Q: The target is a TIGR03667 family PPOX class F420-dependent oxidoreductase from the Terrabacteria group: MFTIDANTDFGARVLRRLRDEQVLWLTVVDRKNAPRSMPVWFLWDGETILIYSQPNQLKIRSIEANPNVDLHFNSDPGGGDVVVLLGQARVAPDAPPAVDNAPFVEKYHEPIAGLGMTPQSFSDSYSTPILVTPTRLWGF

The starting nanobody, numbered sequentially along its chain, is: QVQLVETGGGLVQPGGSLRLSCTASGFSISLLDMTWYRQAPGKQRELVAVIDDEGEYINYTDSVRGRFTISRDNTKNMVYLQMNSLKPEDTAVYYCNVDLPGSWGQGTQVTVSS

Backbone model:
Amino acid sequence: MFTIDANTDFGARVLRRLRDEQVLWLTVVDRKNAPRSMPVWFLWDGETILIYSQPNQLKIRSIEANPNVDLHFNSDPGGGDVVVLLGQARVAPDAPPAVDNAPFVEKYHEPIAGLGMTPQSFSDSYSTPILVTPTRLWGF
Amino acid sequence: QVQLVETGGGLVQPGGSLRLSCTASGFSISLLDMTWYRQAPGKQRELVAVIDDEGEYINYTDSVRGRFTISRDNTKNMVYLQMNSLKPEDTAVYYCNVDLPGSWGQGTQVTVSS
């Protein structure tokens, strides 16, 4: 069973970064078996990572064909403070729309306003939820 | 600075045609999906068309299928929307967009009126 050990310095740092930071890199495998990476907003709930995407995008088409993904934060400039999560992604139509997800709106209301959007208009455009279940963590 | 600029909108009669252009600057579109959206007054922004990086995957919302054509020229860093057989319900501000956490442009107004 995958867990992040809050009692270690590394695990505590990982949980803090998942709570506080706003951007992860998502890597998917496209239909030509090439890795494709893009930055995403995300919400960690203690077990899974939720991403809201526009419909019909490369990441959606890719995870529907191959659910294996990588999620990672930027390292520090010297290549330290490394956090990498490997996992399985799925389109999650059962997840609430972004506007109805209070923790997501709280985390991202300022970045959403920075796009010139409201939580409602963001939710209307970024209408495809992706749920990532982590299976492995590594870093230092 | 990352920027998407839409041009080519205007006033046209029903049945007419327009060609929209989107110019990207500050980044390359060559590895990215590109999308056209539109927003009519008082309505939600809706997806119109999507094209992948090589033009192999193309999809349209049903109301424009067969009338609109999305295309791209990666060497010019541009995306196009050819709109034929225009109808009053196509009246909207049209935006091009890339699926990253980033800015939307100002869009270009298309007005179809009899």
């Amino acid at each position: 069973m995958f867990t992040i050990d809050a009692n270690t310095d590394f695990g505590a740092r990982v949980l803090r970064r998942l709570r506080d930071e706003q951007v992860l890199w998502l890597t998917v495998v496209d239909r030509k078996n090439a890795p494709r990476s893009m930055p995403v907003w995300f919400l960690w709930d203690g077990e899974t990572i939720l991403i809201y995407s526009q419909p019909n995008q490369l990441k959606i088409r890719s995870i529907e064909a191959n659910p294996n993904v990588d999620l990672h934060f930027n390292s520090d400039p010297g290549g330290g403070d490394v956090v990498v999560l490997l996992g399985q992604a799925r389109v999650a139509p059962d997840a609430p729309p972004a506007v109805d997800n209070a923790p997501f709106v709280e985390k991202y209301h300022e970045p959403i306003a920075g796009l010139g959007m409201t939580p409602q208009s963001f939710s209307d455009s970024y209408s495809t939820p992706i749920l990532v279940t982590p299976t492995r963590l590594w870093g230092f | 600075q990352v920027q998407l600029v839409e041009t080519g909108g205007g006033l046209v009669q029903p049945g007419g045609s327009l060609r929209l252009s989107c110019t990207a600057s500050g980044f390359s579109i060559s590895l990215l999906d590109m999308t056209w959206y539109r927003q009519a007054p008082g309505k939600q922004r809706e997806l119109v068309a999507v094209i992948d990086d090589e033009g192999e995957y193309i999809n349209y919302t049903d109301s424009v299928r067969g009338r609109f054509t999305i295309s791209r020229d990666n060497t010019k860093n541009m995306v196009y929307l050819q709109m034929n057989s225009l109808k009053p319900e196509d009246t909207a501000v049209y935006y091009c967009n890339v699926d990253l956490p980033g800015s939307w442009g100002q869009g270009t107004q298309v007005t179809v009126s009899s």

A: All structures and outcomes here are computed predictions, unconfirmed by experiment.

Q: What do E56Q and L100W do to the nanobody?

A: Computed binding stays about level, so neither is kept. Gln56 gives up a salt bridge to target Lys32, and binder Tyr37 loses its hydrogen bond to target Gln54. Trp100 lies against the target's Val23, Pro39 and Val40, where leucine met Met38 and Pro39, perhaps offsetting those losses.

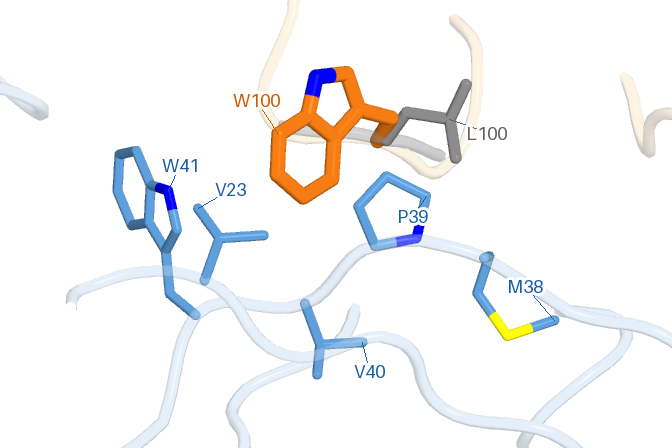
L100W is shown near target Val23, Met38, Pro39 and Val40, with the old side chain gray, the new one orange and target residues blue. Each close-up shows one of several predicted models, with close polar atoms joined by dashes; the text goes by what most predictions agree on, which may be fewer bonds.

Q: What about D33Y with L100T?

A: This variant comes out ahead in the prediction and becomes the working design. Binder Asp33 had a salt bridge to target Arg61 and a hydrogen bond to target Leu58's backbone. Tyr33 instead rests against that arginine and hydrogen-bonds to it, still contacting target Gln57 and Leu58. The smaller Thr100 keeps only target Pro39. The ring may suit arginine's flat end, but neither mutation is tested alone.

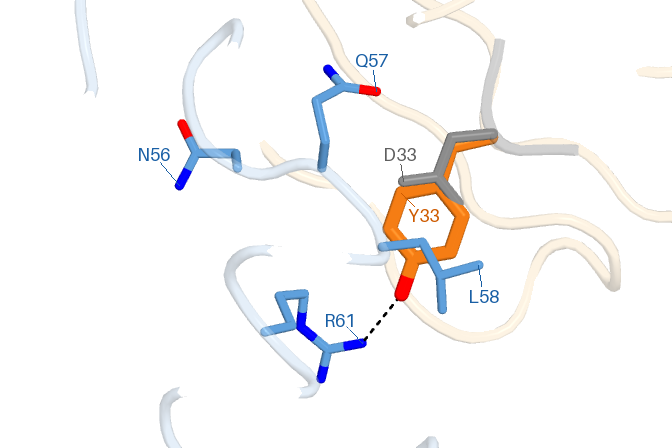
D33Y is shown with target Gln57, Leu58 and Arg61.

Q: How do Y33K and G102I fare?

A: Predicted affinity decreases sharply, and both are dropped. The model cannot place the binder reliably, so the new contacts are unknown. Lysine might be repelled by target Arg61, while isoleucine adds bulk where binder Gly102 grazed target Leu115.

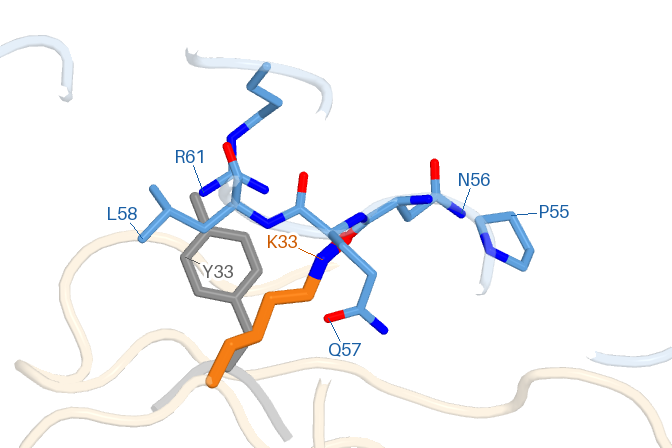
Y33K is shown with target Gln57, Leu58 and Arg61.

Q: And N59H, in CDR2?

A: It is predicted to be helpful and joins the working design. Binder Asn59 only brushed target Asn56, whereas histidine settles against it, probably because the ring offers a broader surface.

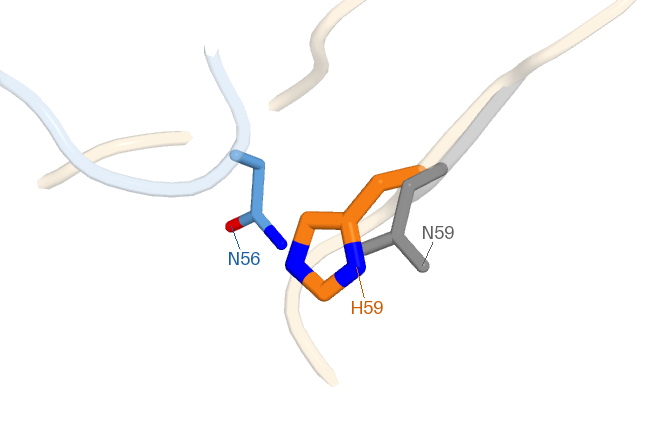
N59H is shown beside target Asn56.

Q: What happens with L31W and Y33I, in CDR1?

A: Computed binding goes far down, so the working design stands. No dependable arrangement emerges. Binder Leu31 held target Arg36 through a backbone hydrogen bond, which bulky tryptophan might disturb, and isoleucine cannot reproduce tyrosine's hydrogen bond to target Arg61.

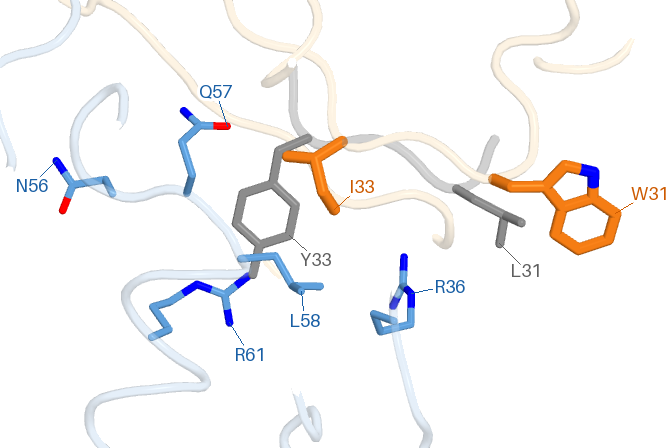
Y33I and L31W are shown with target Arg36, Gln57, Leu58 and Arg61.

Q: How about V50R with Y57D?

A: By the model, this variant is much less likely to bind, and it is set aside. Its placement is uncertain. Arginine may not fit where binder Val50 skimmed target Pro55, Asn56 and Gln57. Aspartate replaces a tyrosine that hydrogen-bonded to target Asn56 and leaned on target Arg61.

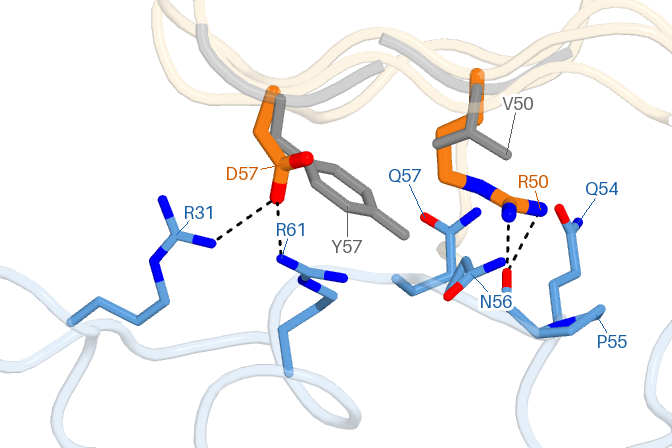
V50R and Y57D are shown with target Pro55, Asn56, Gln57 and Arg61.

Q: What does H59S do?

A: Predicted affinity decreases, so histidine stays. Serine hardly reaches target Asn56, and a new contact between binder Trp104 and target Ser125 does not compensate. As with asparagine, the smaller side chain seems to cover too little surface.

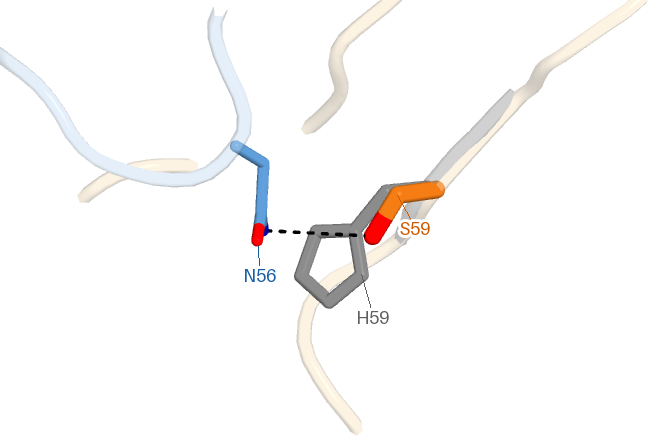
H59S is shown beside target Asn56.

Q: And L31V with Y33H?

A: The pair is predicted to be very harmful and is discarded. The model finds no trustworthy binding position, so contacts cannot explain the result. Histidine is aromatic but shorter than tyrosine and may meet target Arg61 poorly, though valine could also contribute.

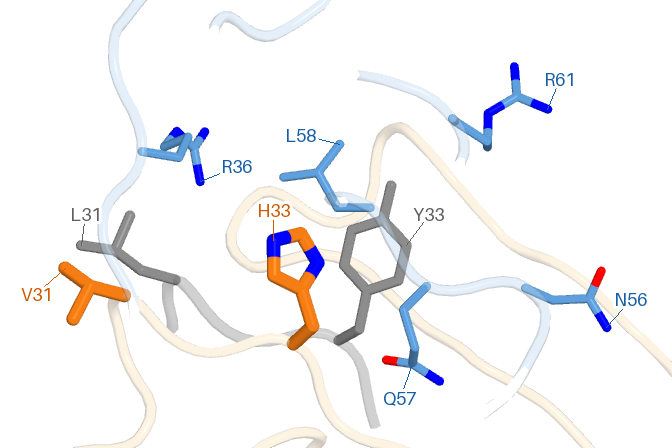
Y33H and L31V are shown with target Arg36, Gln57, Leu58 and Arg61.

Q: What comes of T35Y and Y57I?

A: They come out far behind in the prediction and are not kept. Binder Thr35 hydrogen-bonded to target Gln57; Tyr35 presses against it and bonds to target Leu58's backbone instead. Ile57 leaves the target's Asn56 and Arg61 for Lys32. The whole binder shifts, taking its Tyr33 from target Gln57 and Arg61 over to Arg36, which suggests crowding at position 35, a lost anchor at 57, or both.

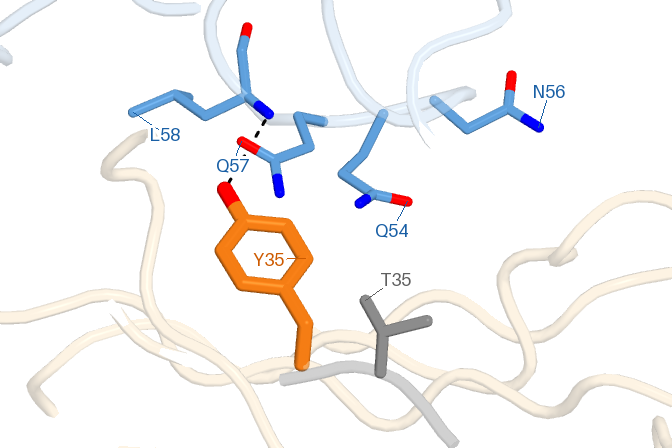
T35Y is shown with target Gln54, Gln57 and Leu58.

Q: What about L31P and Y33T?

A: Computed binding drops steeply, leaving the working design unchanged. Pro31 preserves the backbone hydrogen bond to target Arg36, but Thr33 loses target Arg61 and scarcely meets target Gln57 and Leu58. The missing ring is the likelier cause, even though binder Asp52 gains a salt bridge to that arginine.

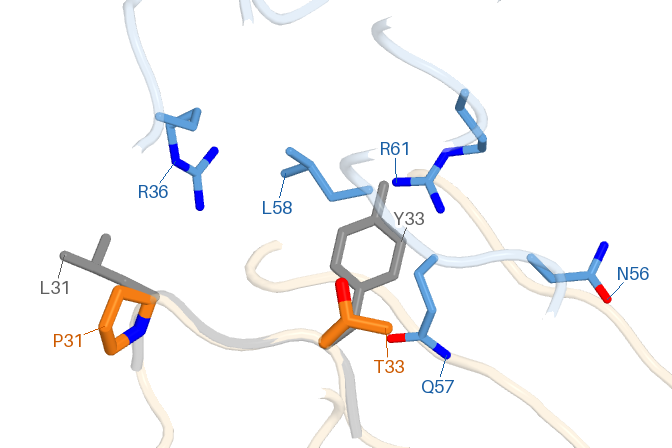
Y33T and L31P are shown with target Arg36, Gln57, Leu58 and Arg61.

Q: How do D53F and Y57L turn out?

A: Predicted affinity decreases greatly, and neither is retained. Phe53 still touches target Arg36 but cannot form aspartate's salt bridge. Leu57 exchanges the target's Asn56 and Arg61 for Arg31, and binder Tyr33 loses its hydrogen bond to target Arg61. Nonpolar contact seems a poor substitute for these polar links.

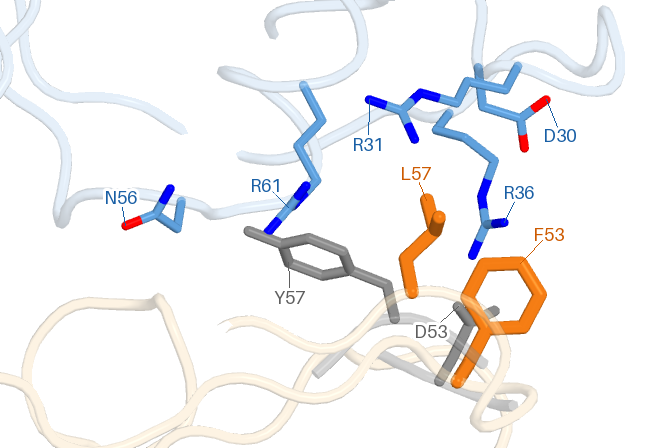
Y57L and D53F are shown with target Arg31, Arg36, Asn56 and Arg61.

Q: And Y33M together with Y57G?

A: The model makes binding far less likely, so both tyrosines stay. It settles on no clear complex, plausibly because both rings that lay against target Arg61 are gone.

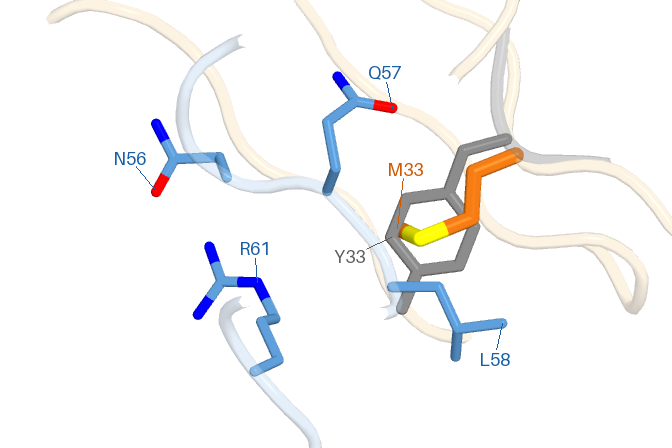
Y33M is shown with target Gln57, Leu58 and Arg61.

Q: What is the effect of Y33F with H59Q?

A: This variant falls far behind in the prediction and is dropped. Phe33 still lies against target Gln57, Leu58 and Arg61, but lacks the hydroxyl that bonded to the arginine. Gln59 loses histidine's contact with target Asn56. Either loss could matter, and their shares cannot be separated.

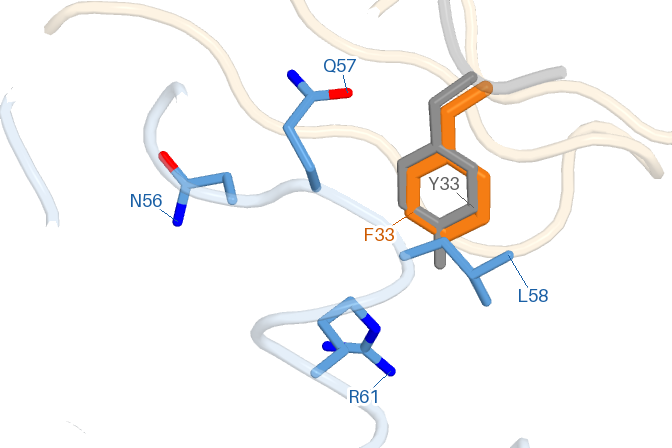
Y33F is shown with target Gln57, Leu58 and Arg61.

Q: What do G55E and G102F do?

A: Computed binding goes up, and both enter the working design. Their own contacts do not explain it: binder position 55 has no stable target partner before or after, and Phe102 only grazes target Leu115. Nearby, binder Val98 gains a backbone hydrogen bond to target Gln54 as binder Asn97 loses its bond there, and binder Asp99 gains bonds to the target's Ser53 and Gln54 backbone. CDR3 may be sitting differently.

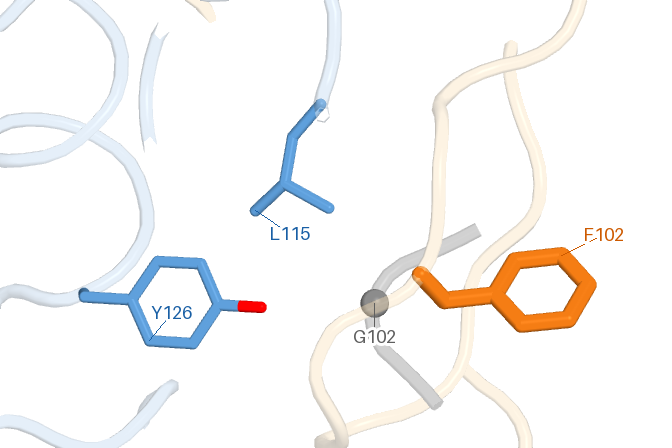
G102F is shown with target Leu115 and Tyr126.

Q: How about L31P with T35F?

A: They are predicted to be strongly harmful and are left out. Pro31 here loses the backbone bond to target Arg36. Phe35 contacts target Gln57 and Leu58 without threonine's hydrogen bond, while binder Tyr33 loses its close fit against target Gln57 and Arg61, and binder Leu47 leaves target Pro55. A large ring at position 35 may again displace its neighbours.

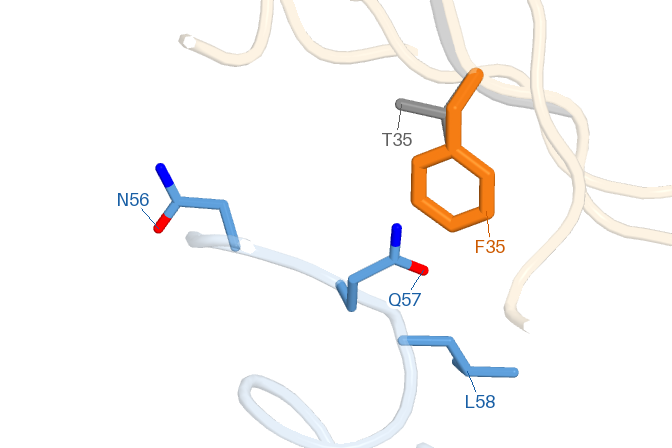
T35F is shown with target Asn56, Gln57 and Leu58, the old binder laid onto the new pose.

Q: Which design is best overall?

A: The one carrying D33Y, G55E, N59H, L100T and G102F, which comes out far ahead of the start in the prediction and has a confidently modelled interface: QVQLVETGGGLVQPGGSLRLSCTASGFSISLLYMTWYRQAPGKQRELVAVIDDEEEYIHYTDSVRGRFTISRDNTKNMVYLQMNSLKPEDTAVYYCNVDTPFSWGQGTQVTVSS

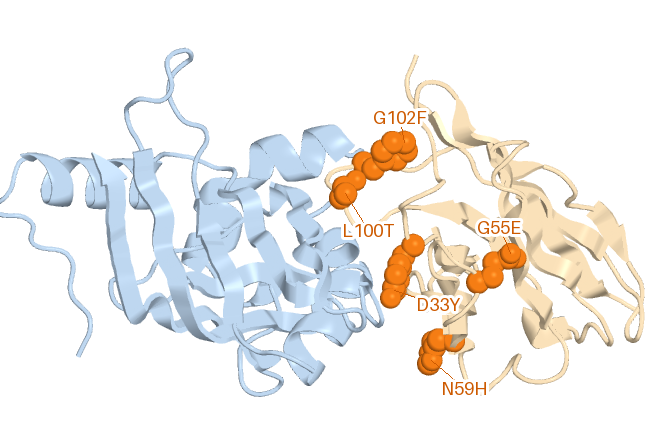
The final complex is shown with the target pale blue, the binder pale orange and side chains that differ from the start as orange spheres.

Q: What does this target want from a binder?

A: The predictions favor rings with polar groups around the target's Asn56 to Arg61 stretch. Binder Tyr33 and Tyr57 both rest on target Arg61 and supply hydrogen bonds, while binder His59, the only gain traced to a single mutation, covers target Asn56. Small, polar Thr35 on the binder bonds to target Gln57.

Acidic binder residues meet the target's positive charges: Asp53 pairs with Arg36, Glu54 and Glu56 with Lys32, and Asp99 with Lys59. Binder positions 56 and 100 appear more tolerant of change.

The predictions argue against replacing either tyrosine, putting a large ring at position 35 or shrinking His59. Apart from the histidine, those cautions rest on paired mutations, so each position's role remains an inference.